The target is a DUF1918 domain-containing protein from Mycolicibacterium.

Target sequence: MKERRYNGFEYIDVEDYEIGDRVIARYDAHLGPGKIVDVRDVCGVDLYIVKFDDPGRADGGYTDDALKRARTAGG

Starting antibody Fv, with heavy (HC) and light (LC) chains each numbered sequentially: VH: EVQLVQSGAEVKKPGDSLKISCKGSGYFSTPEYIGWVRQKPGKGLEWMGIIRPSRSNTRYSPSSLGQVSISVDKSISTAYLQWSSLKASDTAMYYCARFSFGGPSPYGSLLFDYWGQGTLVTVSS VL: QSVLTQPPSVSAAPGQKVTISCSGSNSNFGSYSVSWYQQLPETAPKLLIYENNKRPSGIPDRFSGSKSGTSATLGITGLQTGDEADYYCGTSDSSLKASVFGTGTKVTVL

Predicted starting complex, target first:
Amino acid sequence: MKERRYNGFEYIDVEDYEIGDRVIARYDAHLGPGKIVDVRDVCGVDLYIVKFDDPGRADGGYTDDALKRARTAGG
Amino acid sequence: EVQLVQSGAEVKKPGDSLKISCKGSGYFSTPEYIGWVRQKPGKGLEWMGIIRPSRSNTRYSPSSLGQVSISVDKSISTAYLQWSSLKASDTAMYYCARFSFGGPSPYGSLLFDYWGQGTLVTVSS
Amino acid sequence: QSVLTQPPSVSAAPGQKVTISCSGSNSNFGSYSVSWYQQLPETAPKLLIYENNKRPSGIPDRFSGSKSGTSATLGITGLQTGDEADYYCGTSDSSLKASVFGTGTKVTVL
Repeated sequence: MKERRYNGFEYIDVEDYEIGDRVIARYDAHLGPGKIVDVRDVCGVDLYIVKFDDPGRADGGYTDDALKRARTAGG
Repeated sequence: EVQLVQSGAEVKKPGDSLKISCKGSGYFSTPEYIGWVRQKPGKGLEWMGIIRPSRSNTRYSPSSLGQVSISVDKSISTAYLQWSSLKASDTAMYYCARFSFGGPSPYGSLLFDYWGQGTLVTVSS
Repeated sequence: QSVLTQPPSVSAAPGQKVTISCSGSNSNFGSYSVSWYQQLPETAPKLLIYENNKRPSGIPDRFSGSKSGTSATLGITGLQTGDEADYYCGTSDSSLKASVFGTGTKVTVL
């Protein structure tokens, strides 16, 4: 499901994500792409655990509005 | 600055309905997670539940589930706490608070970083 | 039915140090970080410590936090009369699927 949100800087699409989806941390794009490997429930907030492709990167936890889909075609 | 402004104090009788409000304002219109916390007279803080306004999904504490309703009107950035039938034991100070992340930790950093001023609800027969 | 237990009160003279313990379990401190809240008399709570030991902007470094195993501790050094307040630990709990607060500790400055 998509929603369009203003985050104080830009309008963004907030998507529904699943384990296995390829993503970029929207506000830490320098970390490169990664894959959602787990979803933790923190008091009703879904926290998506991202394992980055770069093996030197620690896993990160993100809400859906802090993620965007990594490009898969044409890119 | 982020502000949470709550509706005024309420004096009610058992059996009355009530809806209290929490209006968010600030320089962001990003989705916020709004939680409700009650404090009965002379007692500690008790988490009641949380709502994400953008998706209108809620989580209730075990003691609040089925006892109150948390909702949101996204068009005016306002969250609500609502009773269909108040009890004397509902007498308490009710706070809304922003429930947010501290950072991108895989272990979760959810915390209440901004609090409303509180709404005192007195229910007496 | 609090899952996080704190001493009801602690006290010390001005300038001294107090510590406030918060006892939890694997379902909360085993998986989640601790936060601490200060509630001055007749005011709303205020965030004091997050992610176990971090201070928001504006919180002086005489407030400190730690978490080890299933216990957390708030430390206050250089105790001042303005520190008289109730203090609450907070975290998430996976068994309750809820946020939880500790029982609260009143700090008294002698």

All structures and binding effects here are computed estimates that experiments would have to confirm.

## Mutant 1

Problem: Would HC p.Arg52Trp + p.Ser54Tyr + p.Tyr107Arg hurt binding relative to the starting design, our first reference?

Solution: Yes, it is predicted to hurt, and no reliable pose emerges. In the reference, HC Arg52 in CDR-H2 forms salt bridges with target Asp64 and Asp65, HC Ser54 touches target Arg5, and HC Tyr107 grazes target Arg40. Losing a favorable charge while adding bulk may explain it, though no swap is isolated.

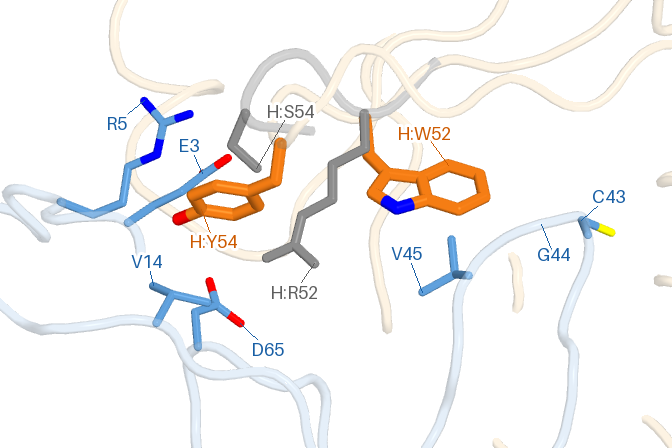
HC p.Arg52Trp + p.Ser54Tyr overlaid on the reference pose near target Arg5 and Asp65, with old side chains gray, new ones orange and target residues blue. Throughout, dashed lines are the polar contacts of just the one model drawn; the text goes by what most predictions agree on, which may be fewer bonds.

## Mutant 2

Problem: What does HC p.Arg55Thr do to affinity?

Solution: It reduces predicted affinity and leaves the pose uncertain. HC Arg55 pairs with target Asp16 and Asp64, which short, neutral threonine cannot do. This particular reference may depend on that pairing.

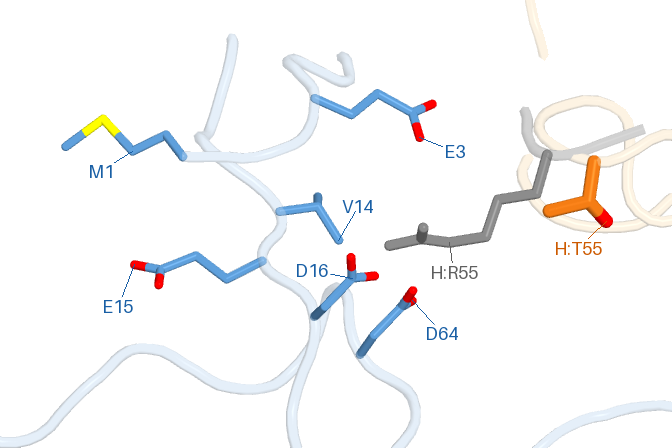
HC p.Arg55Thr near target Glu3, Asp16 and Asp64.

## Mutant 3

Problem: How does HC p.Pro31Ser alter recognition of the target?

Solution: Predicted recognition worsens, again without a dependable pose. HC Pro31 in CDR-H1 only brushes target Arg5 and Asp65, so contacts explain little.

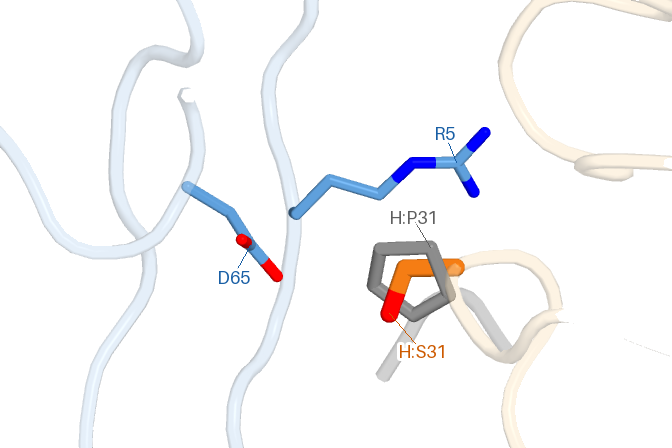
HC p.Pro31Ser overlaid on the reference pose beside target Arg5 and Asp65.

## Mutant 4

Problem: Is HC p.Tyr27Phe + HC p.Pro104Tyr + LC p.Ser92Thr a help, a hindrance or neither?

Solution: A predicted help, and this becomes the reference. In CDR-H3, HC Tyr104 keeps proline's contact with target Tyr62 and adds a backbone hydrogen bond to target Gly61, plausibly using the amide hydrogen proline lacks. LC Thr92 sits more snugly against target Val42 and Cys43, and HC Phe27 now grazes target Tyr6. Elsewhere, HC Glu32 pairs with target Arg5, and HC Ser54 hydrogen-bonds to target Glu3. No swap can claim sole credit.

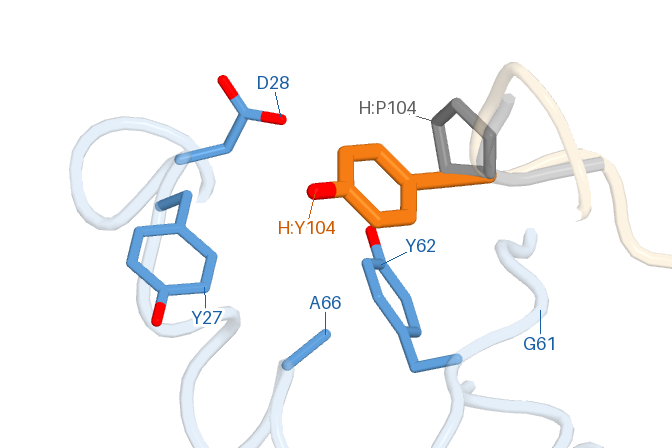
HC p.Pro104Tyr near target Gly61 and Tyr62.

## Mutant 5

Problem: Does HC p.Tyr33Leu + p.Phe101Trp strengthen the binder's hold?

Solution: No, predicted binding weakens and the pose becomes unreliable. In the reference, HC Tyr33 rests on target Val45, while HC Phe101 nestles among target Val42, Val45, Leu47 and Thr63. Both replacements are hydrophobic, suggesting that this patch also demands the right shape.

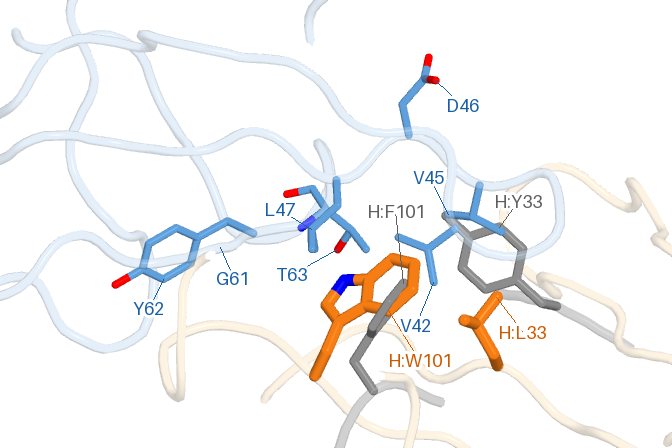
HC p.Tyr33Leu + p.Phe101Trp near target Val42, Val45, Leu47 and Thr63.

## Mutant 6

Problem: Is the HC p.Phe99Met version a better binder than the reference?

Solution: Yes, it is predicted to be far better and becomes the reference. Neither residue touches the target consistently, so contacts do not explain the gain. Flexible methionine may let the base of CDR-H3 settle more favorably.

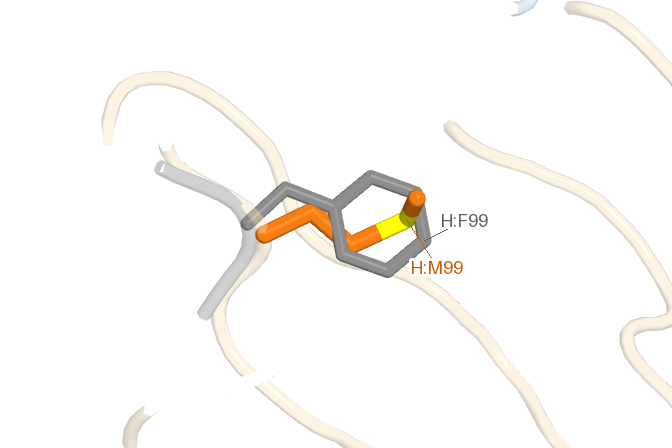
HC p.Phe99Met, with no target residue close enough to draw.

## Mutant 7

Problem: Would HC p.Phe101Val + p.Tyr104Phe + p.Tyr107Phe hurt binding?

Solution: Yes, it is predicted to hurt badly. HC Val101 keeps target Leu47 and Thr63 but no longer reaches Val42 or Val45, and LC Tyr32 loses its hydrogen bond to the target's Asp41 backbone. HC Phe104 preserves tyrosine's contacts and adds target Ala66, while HC Phe107 still just skims target Arg40. Poorer hydrophobic coverage at HC 101 is the likeliest cause.

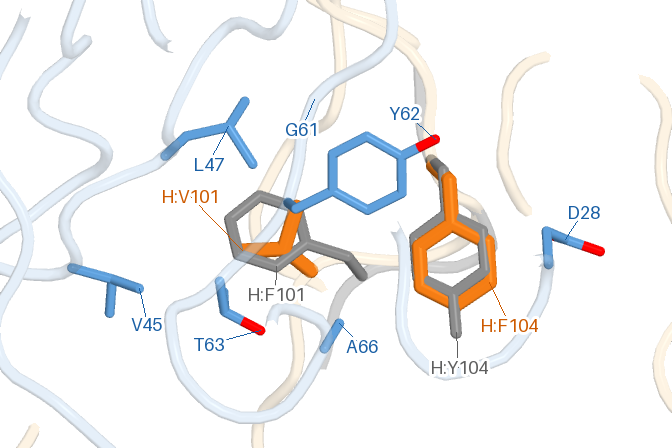
HC p.Phe101Val + p.Tyr104Phe near target Val45, Leu47, Gly61 and Tyr62.

## Mutant 8

Problem: What does HC p.Glu32His + LC p.Thr92Tyr do to affinity?

Solution: It sharply reduces predicted affinity. HC 32 has no stable target contact in this reference or the mutant. LC Tyr92 retains target Val42 and Cys43 and adds a hydrogen bond to the Asp41 backbone. However, HC Phe101 leaves target Leu47 and Thr63 for Cys43, and the backbone bond to target Gly61 passes from HC Tyr104 to HC Gly103. The larger ring may displace CDR-H3.

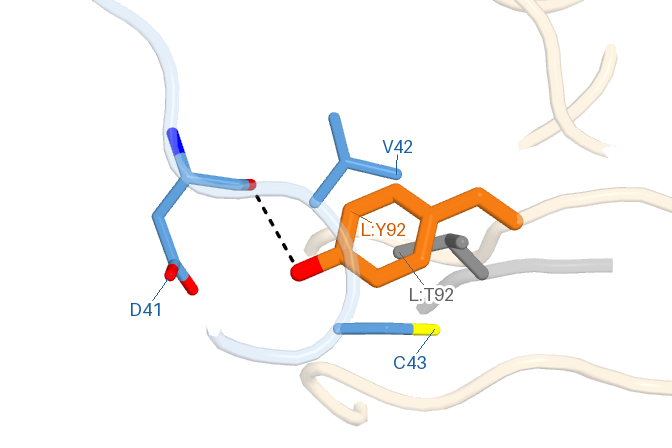
LC p.Thr92Tyr beside target Asp41, Val42 and Cys43.

## Mutant 9

Problem: How does HC p.Pro31Ser + p.Arg55Thr alter recognition?

Solution: Predicted recognition improves, making this the reference. HC Thr55 gives up arginine's salt bridges, here with target Glu3, Asp16 and Asp64, and leans on target Arg5. HC Ser31 now brushes target Asp65, and HC Phe27 settles against target Tyr6, although HC Ser54 loses a hydrogen bond to target Arg5. Each swap hurts alone in the starting design, so their value apparently depends on each other or on the intervening changes.

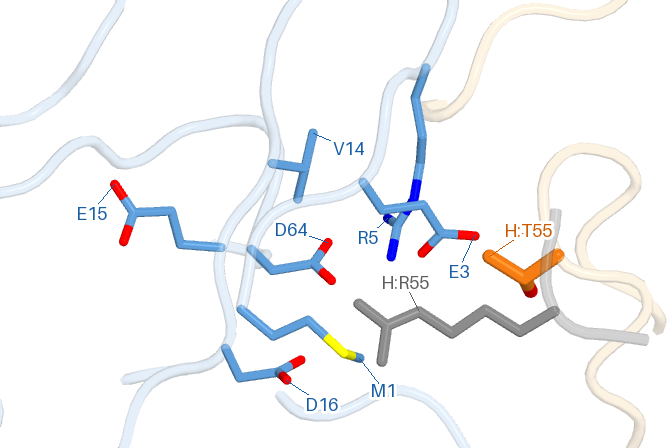
HC p.Arg55Thr near target Glu3, Arg5, Asp16 and Asp64.

## Mutant 10

Problem: Is HC p.Ser29Phe + HC p.Arg59Phe + LC p.Tyr32Asp a help, a hindrance or neither?

Solution: A large predicted hindrance. HC Phe29 loses serine's contact with target Asn7, and nearby HC Phe27 and Thr30 release target Tyr6 and Arg5. HC Phe59 stays against target Cys43 and Gly44 but cannot pair with Asp41. LC Asp32 gains a salt bridge to target Arg40 while giving up tyrosine's packing there and its bond to the Asp41 backbone. The new charge pair apparently cannot repay these scattered losses.

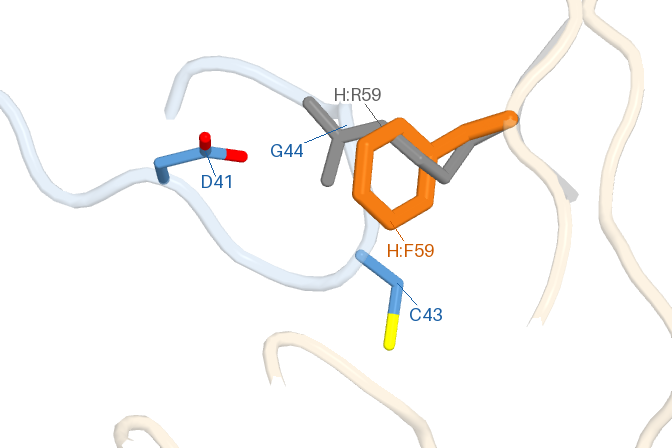
HC p.Arg59Phe beside target Asp41, Cys43 and Gly44.

## Mutant 11

Problem: Does HC p.Tyr33Met + HC p.Arg52Gln + LC p.Ser31Asp strengthen the hold?

Solution: No, predicted binding gets much weaker. HC Met33 still touches target Val45, and LC Asp31 keeps the backbone hydrogen bond to target Arg40. HC Gln52 escapes the like charge of target Arg5 and meets Val45, but forfeits the salt bridges to Asp64 and Asp65, a plausible main cost. HC Phe27, Thr55 and Leu110 also lose contacts.

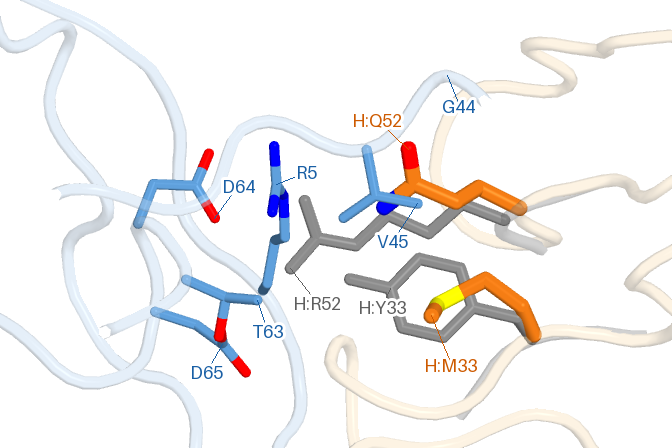
HC p.Tyr33Met + p.Arg52Gln near target Arg5, Val45, Asp64 and Asp65.

## Mutant 12

Problem: Is the HC p.Thr58Ile + p.Arg59Asn version a better binder?

Solution: No, the two are predicted to be about on par, so the reference stays. HC 58 makes no lasting target contact either way. HC Asn59 remains against target Cys43 and Gly44, trading the Asp41 salt bridge for a hydrogen bond to the Cys43 backbone, while HC Leu110 slips off target Val45. The new bond may compensate for the lost charge pair.

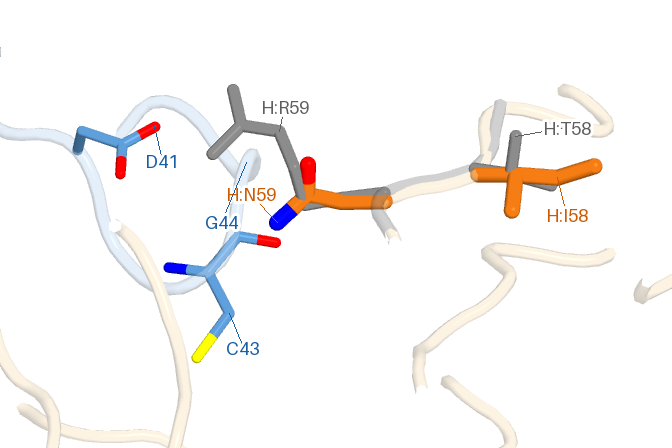
HC p.Thr58Ile + p.Arg59Asn near target Asp41, Cys43 and Gly44.

## Mutant 13

Problem: Would HC p.Tyr33Lys + HC p.Gly108Asn + LC p.Ala98Thr hurt binding?

Solution: Yes, it is predicted to hurt. HC Lys33 still reaches target Val45, but brings a charge to a hydrophobic surface, which may be costly. HC 108 stays marginal to target Val42 and Leu47, as does LC 98 to target Cys43. Some packing appears elsewhere, but LC Ser31 loses its bond to target Arg40, and HC Thr55 and Leu110 release target Arg5 and Val45.

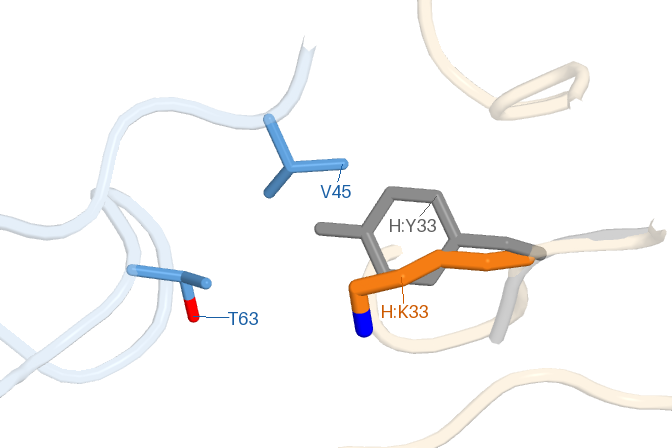
HC p.Tyr33Lys near target Val45 and Thr63.

## Mutant 14

Problem: What does LC p.Tyr32Lys do to affinity?

Solution: It greatly reduces predicted affinity, leaving no trustworthy pose. LC Tyr32 in CDR-L1 lies against target Arg40 and hydrogen-bonds to the Asp41 backbone. Lysine may be repelled by Arg40, but aspartate also features in a much poorer mutant, so the missing ring and hydroxyl probably matter beyond charge.

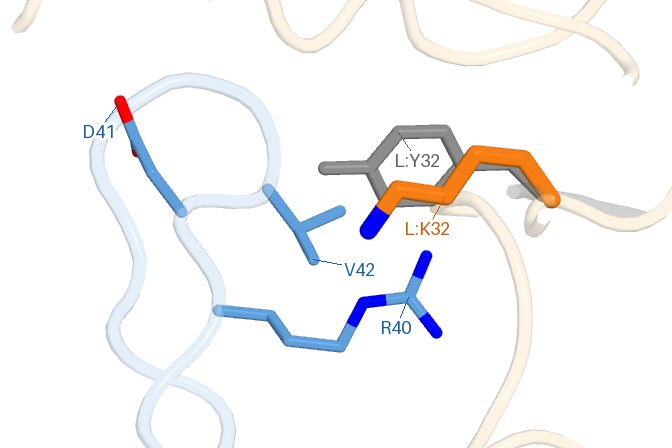
LC p.Tyr32Lys overlaid on the reference pose beside target Arg40, Asp41 and Val42.

## Mutant 15

Problem: How does HC p.Tyr33Arg + p.Arg59Gln alter recognition?

Solution: Predicted recognition worsens greatly. HC Arg33 keeps contact with target Val45 but puts a charge beside it. HC Gln59 touches target Cys43 and Gly44 with neither arginine's salt bridge nor asparagine's bond to the backbone. HC Ser29 and Thr30 also release target Asn7 and Arg5. Either swap could be responsible.

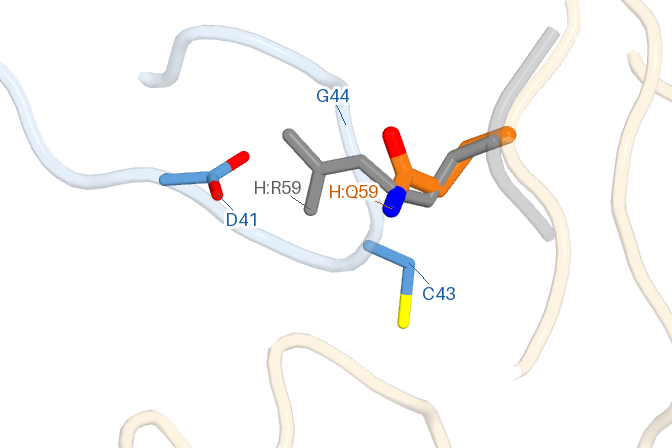
HC p.Arg59Gln beside target Asp41, Cys43 and Gly44.

## Mutant 16

Problem: Is HC p.Phe101Tyr a help, a hindrance or neither?

Solution: A large predicted hindrance, from one added hydroxyl. HC Tyr101 keeps target Leu47 but loses Val42, Val45 and Thr63, while HC Ser29 and Thr30 let go of target Asn7 and Arg5. Together with the valine and tryptophan mutants, this suggests a site closely matched to phenylalanine's size and nonpolar ring.

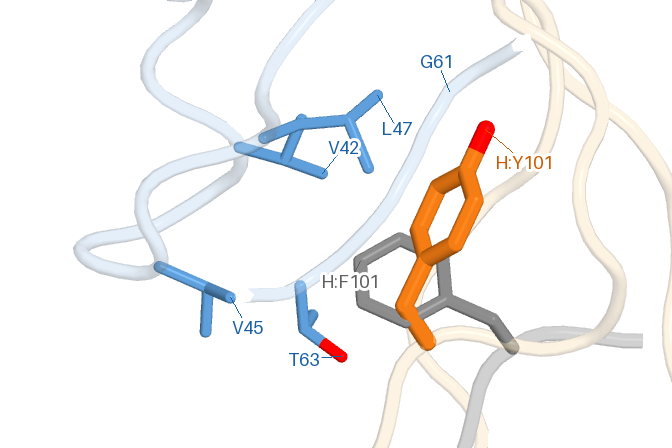
HC p.Phe101Tyr among target Val42, Val45, Leu47 and Thr63.

## Mutant 17

Problem: Does HC p.Phe28Tyr + LC p.Lys97His strengthen the hold?

Solution: No, predicted binding weakens. HC 28 moves from grazing target Tyr6 to resting on Gly8, while LC 97 still only skims target Asp41 and Cys43. HC Thr30 and Ser31 gain hydrogen bonds to target Asp65, but HC Phe27 and Ser29 release target Tyr6 and Asn7, and HC Thr30 loses its bond to target Arg5. CDR-H1 seems to shift into a less favorable fit.

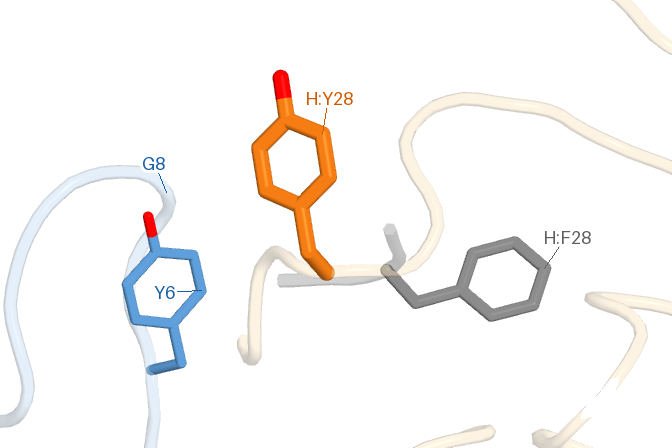
HC p.Phe28Tyr near target Tyr6 and Gly8.

## What the target wants

The overall best is mutant 9, predicted to bind far better than the start, with a confidently modelled interface. It carries HC p.Tyr27Phe + p.Pro31Ser + p.Arg55Thr + p.Phe99Met + p.Pro104Tyr, together with LC p.Ser92Thr.

Final sequence: VH: EVQLVQSGAEVKKPGDSLKISCKGSGFFSTSEYIGWVRQKPGKGLEWMGIIRPSTSNTRYSPSSLGQVSISVDKSISTAYLQWSSLKASDTAMYYCARMSFGGYSPYGSLLFDYWGQGTLVTVSS VL: QSVLTQPPSVSAAPGQKVTISCSGSNSNFGSYSVSWYQQLPETAPKLLIYENNKRPSGIPDRFSGSKSGTSATLGITGLQTGDEADYYCGTTDSSLKASVFGTGTKVTVL

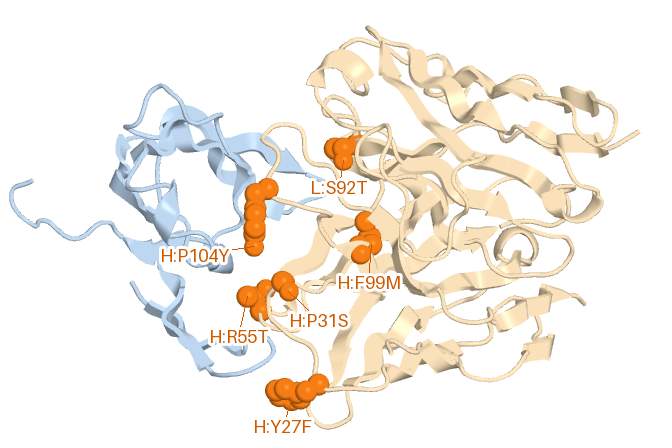
The final complex, with the target pale blue, the binder pale orange and side chains that differ from the start as orange spheres.

The predictions favor a close nonpolar fit over target Val42, Val45 and Leu47, centered on HC Phe101 and flanked by HC Tyr33, HC Leu110 and a compact LC Thr92. Behind this patch they favor methionine at HC 99.

Around it, they favor LC Tyr32 against target Arg40 and Asp41, and a positive HC Arg52 facing target Asp64 and Asp65. HC 59 appears to need a polar partner, with arginine reaching target Asp41 or asparagine bonding to the Cys43 backbone. Backbone hydrogen bonds link HC Tyr104 to target Gly61, and HC Pro106 and LC Ser31 to target Arg40. HC Phe27, Ser29, Thr30 and Thr55 cover the target's Arg5 to Asn7 stretch.

The clearest things to avoid are a hydroxyl on the HC 101 ring and lysine at LC 32. On evidence from combined swaps only, the predictions also disfavor resizing HC 101, replacing HC Tyr33 or Arg52, and placing a bulky ring at LC 92.